An aspartate on a loop, just past a pair of prolines and a valine, is the landmark of the site we are looking at on the phosphocarrier protein HPr. The surrounding loops and strands mix small nonpolar side chains with charged ones, most of them acidic.

The target sequence: MGVGSVERAITVAATAGLHARPAAEFVRLASAHPGAVEVRAEGRPPVDGASILGLMTLDVDRGETIVVAVDGPEAEALLDRLEAILDPG

The starting nanobody (VHH): QVQLVESGGGLVQAGDSLRLSCAASGLISSIKTMGWFRQAPGREREFVASIYSSGRARYGTDSVKGRFAISRDNAKNTMYLQMNSLKPEDTAVYYCAASERIVGLEDADYWGQGTQVTVSS

Backbone model:
Amino acid sequence: MGVGSVERAITVAATAGLHARPAAEFVRLASAHPGAVEVRAEGRPPVDGASILGLMTLDVDRGETIVVAVDGPEAEALLDRLEAILDPG
Amino acid sequence: QVQLVESGGGLVQAGDSLRLSCAASGLISSIKTMGWFRQAPGREREFVASIYSSGRARYGTDSVKGRFAISRDNAKNTMYLQMNSLKPEDTAVYYCAASERIVGLEDADYWGQGTQVTVSS
């Protein structure tokens, strides 16, 4: 049981997917978080959300759904911010 | 199939330093995260610090940050916790943990038996 972690499925709507500037901003937020951030995509090994090389390896395009898991304080607030990067209005 | 053995605990005075070690053995190639937790009598187990295989470190509370430093020697499969400026509030049993996942270290399958750190005033 993953006590202290929360997960959210996010469908990536950003035009660039999880590449370029969305990936850089995601890494910036994840790197500042005092807890761990994990990103999973179907059929691919999970990666460290604070690793730009990790996110690029996932090769997530627009329209794909990923699962972001976060532990540590204010995890839900971080998930809100990360989702806003991936699904900008 | 991963075994973790802590060492380096003891009785010290406030202001002293202490270095804890956690030696890992067995099928360790799949370990993504290692870390330290502590538990004082009558309190919940508390996250102290963690380190990824990449060398990135994370720390639990502000009172630990800046005083404690986690590090890892991959050649020796050993993780360390350098504890400086120790306070009586740091008195606890310190546990090493290891996980094949990046998140959820608190629920890891691999734990050491713990090492006692006692800081007297």

Nothing here is measured experimentally; both the structures and the effects on binding are computed. Numbering is sequential along each chain, with no antibody scheme.

Round 1 brings R56N and A57T into CDR2 and L105F into CDR3. The starting nanobody has no reliable placement on HPr, so the old residues have no contacts to read. The result is a predicted gain, and this becomes the parent sequence, on which further mutations are made. N56 hydrogen-bonds to the backbone of HPr A30, H33 and G35, while T57 grazes HPr P34 and G35 and F105 grazes HPr D71. This round alone cannot divide the credit.

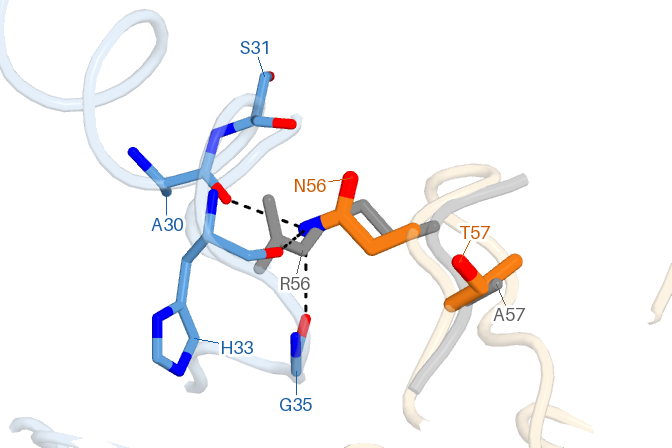
R56N and A57T near HPr A30, S31, H33 and G35, with the old binder laid onto the new pose, old side chains gray, new ones orange and target residues blue. Only one of the repeated predictions is pictured each time, with dashes for its possible hydrogen bonds; the text follows the consensus of the predictions, so the two can differ.

Round 2 reverts one position with T57A, where the threonine only brushes HPr P34 and G35. Predicted affinity decreases sharply, and the complex can no longer be modelled with confidence. T57 therefore matters in this background and stays, although its faint contacts do not explain why.

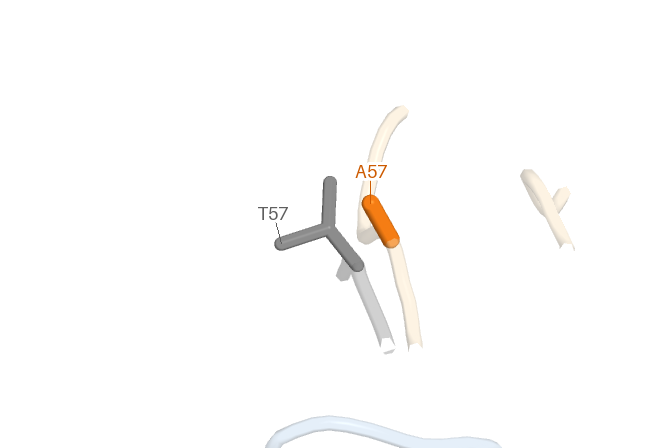
T57A, with no target residue close enough to draw.

In round 3, Y52F removes the hydroxyl from a CDR2 tyrosine that lies against HPr G35, A36 and D71 and hydrogen-bonds to that aspartate. The variant is predicted to bind better and becomes the parent sequence. The nanobody shifts, with F52 resting on HPr A36. Its S54 and N56 now hydrogen-bond to HPr D48, the landmark aspartate, in place of its S53, and N56 releases the backbone of HPr A30 and H33. Losing the hydroxyl may free CDR2 to settle around the aspartate.

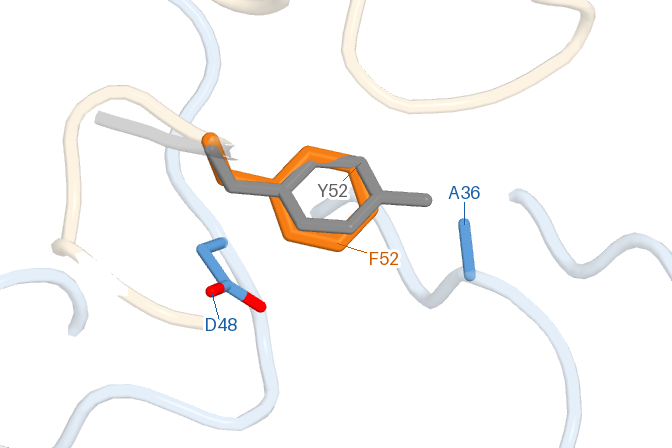
Y52F beside HPr A36 and D48, with the old binder laid onto the new pose.

Round 4 combines F52S, V103Y and G104L. F52 rests on HPr A36; in CDR3, V103 nestles among HPr S5, A36, V37, E38, A69, V70 and D71, and the G104 backbone hydrogen-bonds to HPr D71. A large predicted loss follows, with no dependable pose. Crowding at CDR3 is plausible, but so is the loss of the ring.

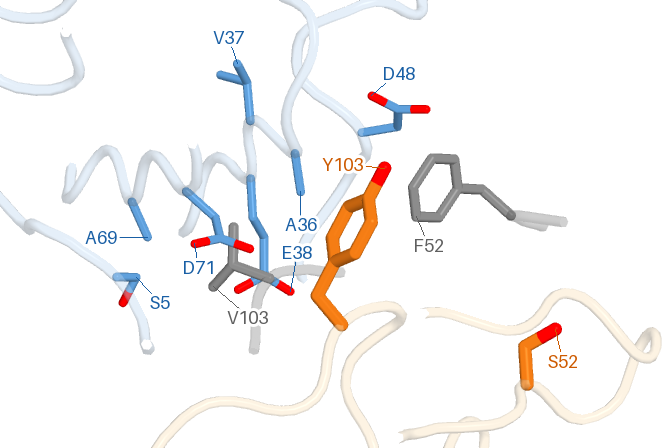
V103Y and F52S with HPr S5, A36, V37, E38, D48, A69 and D71.

Round 5 tries R101K. This CDR3 arginine forms salt bridges with HPr E7 and E38, close to the like charge of HPr R40. The swap is predicted to be harmless, with no advantage, so the parent sequence stands. Lysine scarcely reaches HPr E38, and the binder's I102 loses its packing against HPr D48. The salt bridges appear to contribute little on balance.

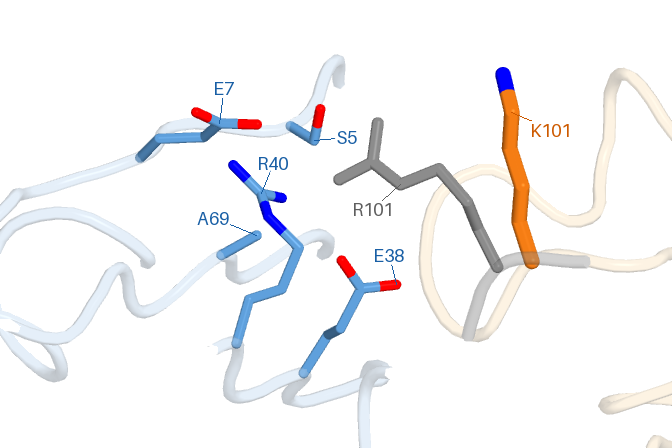
R101K near HPr E7, E38 and R40.

Round 6 makes G104V alone, at the glycine whose backbone bonds to HPr D71. It is predicted to be very harmful, and no convincing complex forms. Probably the close backbone approach leaves no room for a side chain, or the loop needs a conformation that glycine adopts most easily.

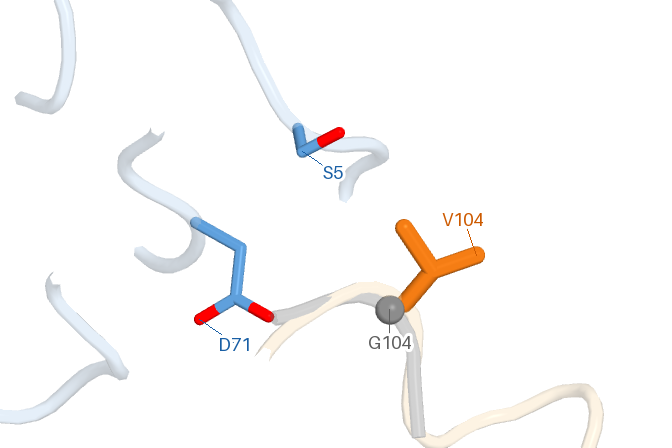
G104V beside HPr S5 and D71.

Round 7 joins S54F, R58N and G104P. In the parent sequence S54 bonds to HPr D48, R58 leans on HPr G35, and G104 bonds to HPr D71. The trio is predicted to bind far worse and cannot be placed reliably. Phenylalanine lacks the serine hydroxyl and proline lacks a backbone NH, but any of the three mutations could be responsible.

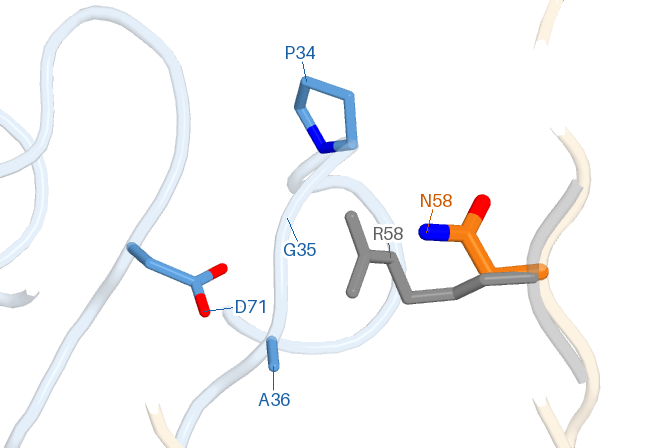
R58N near HPr P34, G35, A36 and D71, with the variant laid onto the earlier pose.

In round 8 the mutations are F52K, E100A and G104F, replacing the ring on HPr A36, a glutamate that skims HPr P46, and the glycine at HPr D71. Predicted affinity decreases steeply, leaving the pose uncertain. This fits a need for glycine at 104, without clearing the other two changes.

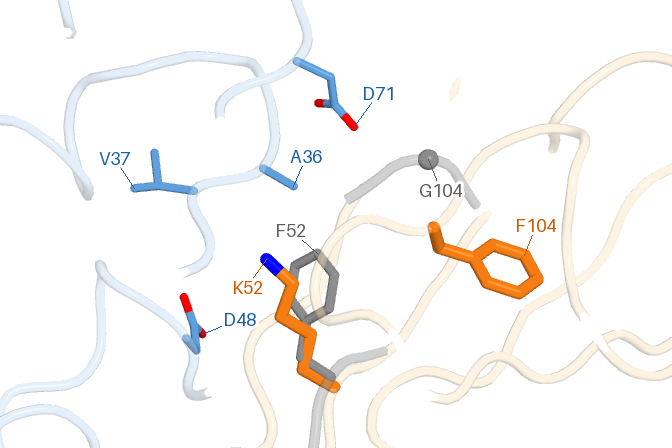
F52K and G104F near HPr A36, V37, D48 and D71, with the variant laid onto the earlier pose.

Round 9 introduces I102R. The isoleucine lies against HPr E38, V47 and D48, and its backbone hydrogen-bonds to that glutamate. The predicted loss is large, and no trustworthy pose emerges. Despite the acidic neighbours, this spot seems to suit a compact nonpolar group better than a long, charged one.

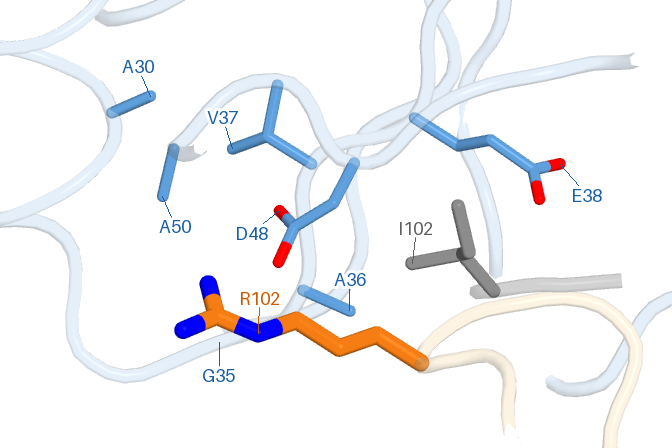
I102R among HPr A36, V37, E38, D48 and A50.

Round 10 moves to CDR1 with K32Q, where the lysine sits against HPr P46. Predicted affinity increases, and Q32 joins the parent sequence. Glutamine makes only glancing contact with HPr P45 and P46, while in CDR3 V103 gains a backbone hydrogen bond to HPr E38 and R101 loses its salt bridge to HPr E7. The benefit may be indirect, through better seating of CDR3.

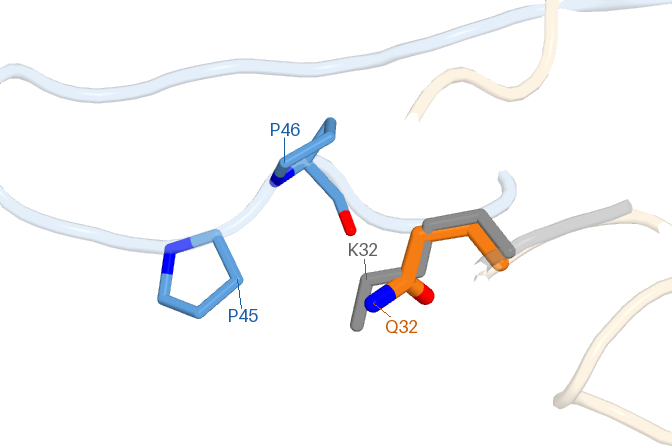
K32Q beside HPr P45 and P46.

Round 11, D107R, reverses the charge of a CDR3 residue with no lasting target contact. Predicted binding is essentially unchanged, and the mutation is not carried forward. The arginine reaches HPr M1, but a contact with a presumably mobile chain end may be worth little.

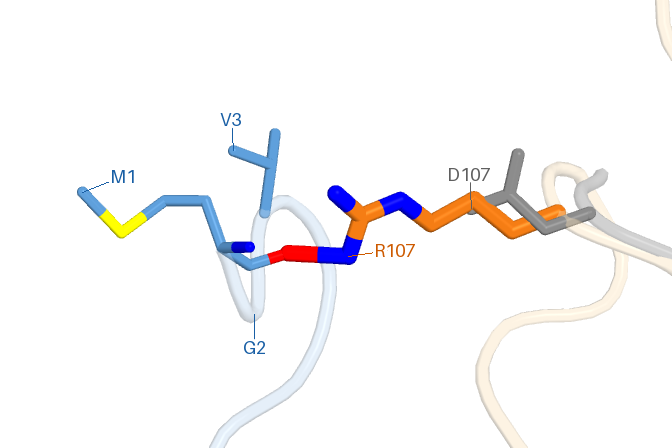
D107R near HPr M1, G2 and V3.

Round 12 makes Q32E, S54E and V103K. Q32 skims the HPr proline pair, S54 bonds to HPr D48, and V103 covers the patch formed by HPr A36 to E38 and A69 to D71. Together they are predicted to be very harmful. The nanobody adopts a different pose in which neither glutamate holds a contact and K103 just reaches HPr D48. Both an acid facing that aspartate and a charge in the valine's seat are plausible causes.

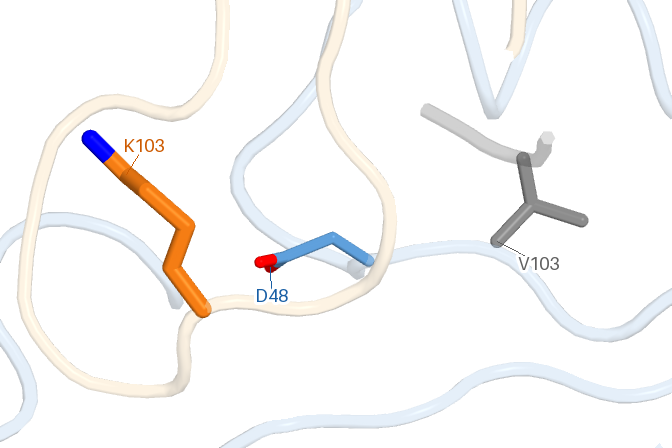
V103K near HPr D48, with the old binder laid onto the new pose.

Round 13 carries R58W, E100D and V103A, at residues that respectively lean on HPr G35, graze HPr P46 and fill that same patch. This variant is predicted to bind much worse, with no settled placement. Alanine may leave the patch underfilled, though the accompanying mutations prevent a firm assignment.

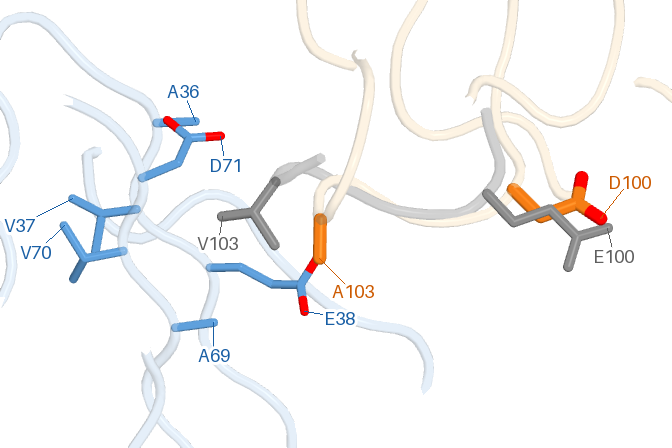
V103A and E100D with HPr A36 to E38 and A69 to D71, with the variant laid onto the earlier pose.

Round 14 tests S54R, at the serine that touches and hydrogen-bonds to HPr D48. The outcome is a large predicted loss. Arginine does form a salt bridge with the aspartate, but the binder's N56 loses a hydrogen bond it had been making to the backbone of HPr A50. The longer side chain probably disturbs the close fit of CDR2.

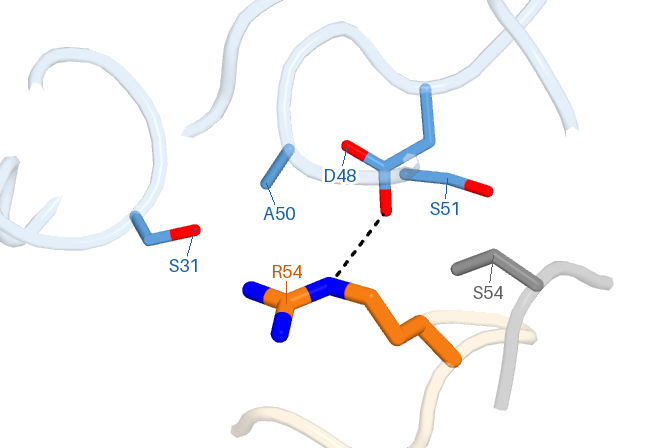
S54R with HPr S31, D48, A50 and S51.

Round 15 takes R58N by itself, replacing the arginine that rests on HPr G35. Predicted affinity decreases greatly. The pose shifts, N58 lightly meets HPr R40, R44 and P46, and the binder's I102 and V103 both lose their backbone bonds to HPr E38. The arginine may help hold the orientation that CDR3 depends on.

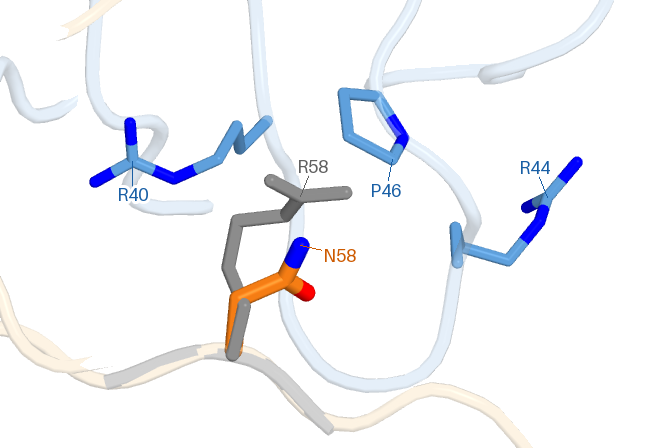
R58N near HPr R40, R44 and P46, with the old binder laid onto the new pose.

In round 16, I102V shortens the side chain lying against HPr E38, V47 and D48. The change is predicted to be neutral, and the parent sequence keeps isoleucine. Valine preserves the packing and the backbone bond, and the binder's R101 regains its salt bridge to HPr E7. A slightly smaller branched hydrophobe seems to serve equally well.

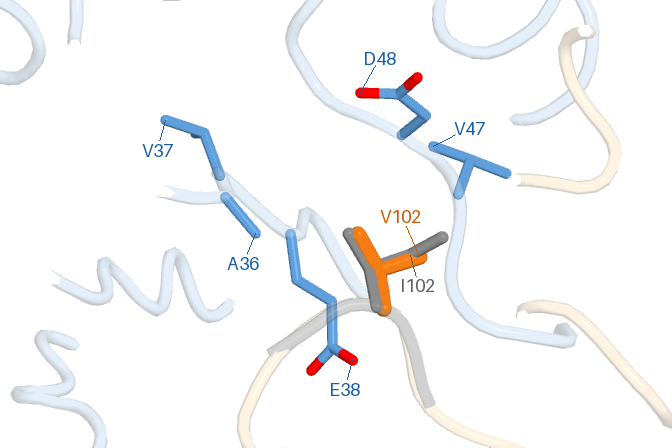
I102V with HPr E38, V47 and D48.

Round 17 groups Q32E, N56H and V103L. Q32 brushes the HPr prolines, N56 bonds to HPr D48 and the A50 backbone, and V103 occupies its patch between HPr E38 and D71. A heavy predicted loss results, without a credible pose. Leucine may fit the patch poorly, or histidine may miss the asparagine's bonds, and the added acid could also contribute.

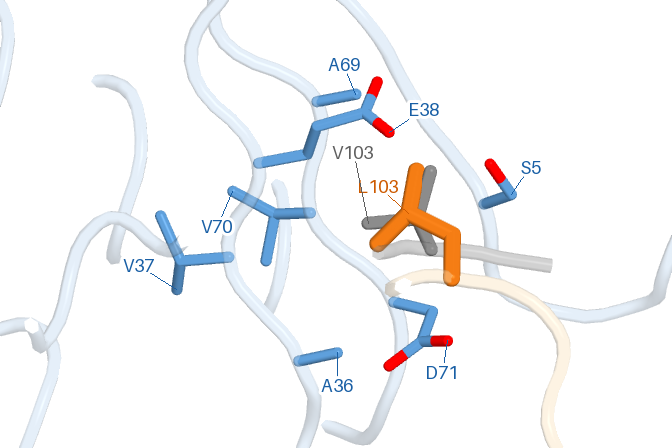
V103L among HPr S5, A36 to E38 and A69 to D71.

Round 18 applies F52E to the ring that now lies on both HPr A36 and D48. It is predicted to bind worse. The glutamate puts a negative charge beside HPr D48, and N56 loses its bond to the HPr A50 backbone, although R101 recovers its bridge to HPr E7. Repulsion and lost ring packing are the likely costs.

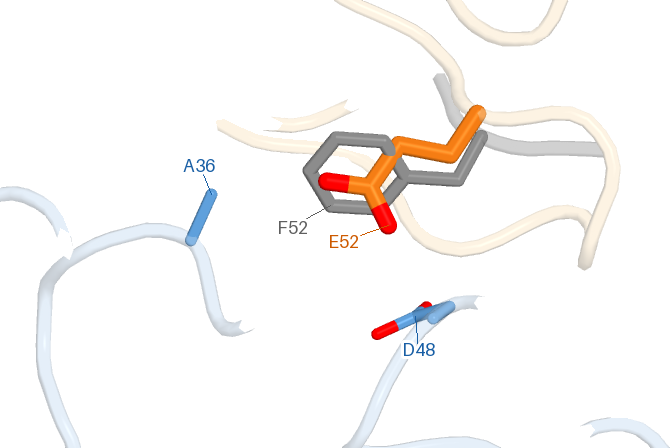
F52E beside HPr A36 and D48.

Round 19 makes S54N, exchanging the hydroxyl that bonds to HPr D48 for an amide. This is predicted to be strongly harmful. Asparagine still bonds to the aspartate, but N56 loses its bond to HPr A50 and V103 its backbone bond to HPr E38. As with arginine, keeping the local interaction is insufficient, which suggests that serine's small size matters.

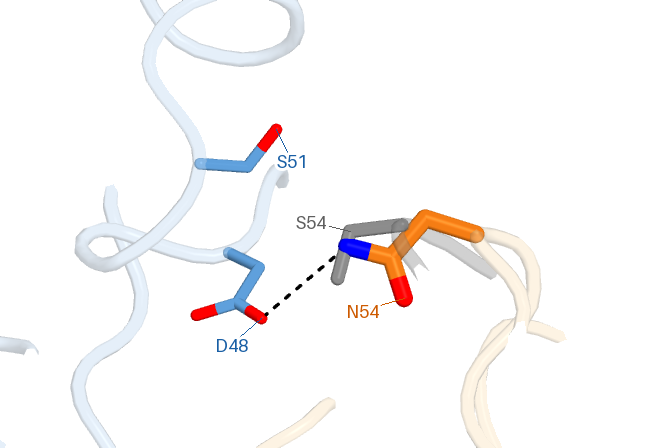
S54N beside HPr D48 and S51.

The best design is the parent sequence from round 10, carrying K32Q, Y52F, R56N, A57T and L105F. It is predicted to bind far better than the start, with a confidently modelled interface.

Its sequence: QVQLVESGGGLVQAGDSLRLSCAASGLISSIQTMGWFRQAPGREREFVASIFSSGNTRYGTDSVKGRFAISRDNAKNTMYLQMNSLKPEDTAVYYCAASERIVGFEDADYWGQGTQVTVSS

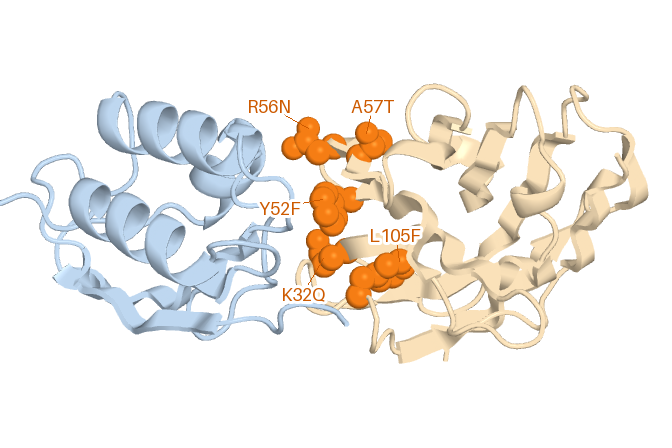
The whole final complex, with HPr pale blue, the nanobody pale orange and the side chains that differ from the start as orange spheres.

Against this face of HPr, the predictions favor close fit and backbone hydrogen bonds over added salt bridges. In CDR3 that means isoleucine or valine at 102, valine at 103 and glycine at 104, with their backbones bonding to HPr E38 and D71. The case for V103 rests on its contacts and on combined mutations only. Position 101 accepts arginine or lysine.

In CDR2 they favor phenylalanine at 52, a small serine at 54 and asparagine at 56 around HPr D48, though N56 is never tested alone. Threonine at 57 and arginine at 58 matter more than their modest contacts suggest, and in CDR1 glutamine is preferred to lysine at 32. The changes to avoid are a side chain at 104, a larger residue at 54, an acid at 52, and arginine at 54 or 102, however inviting the nearby carboxylates look.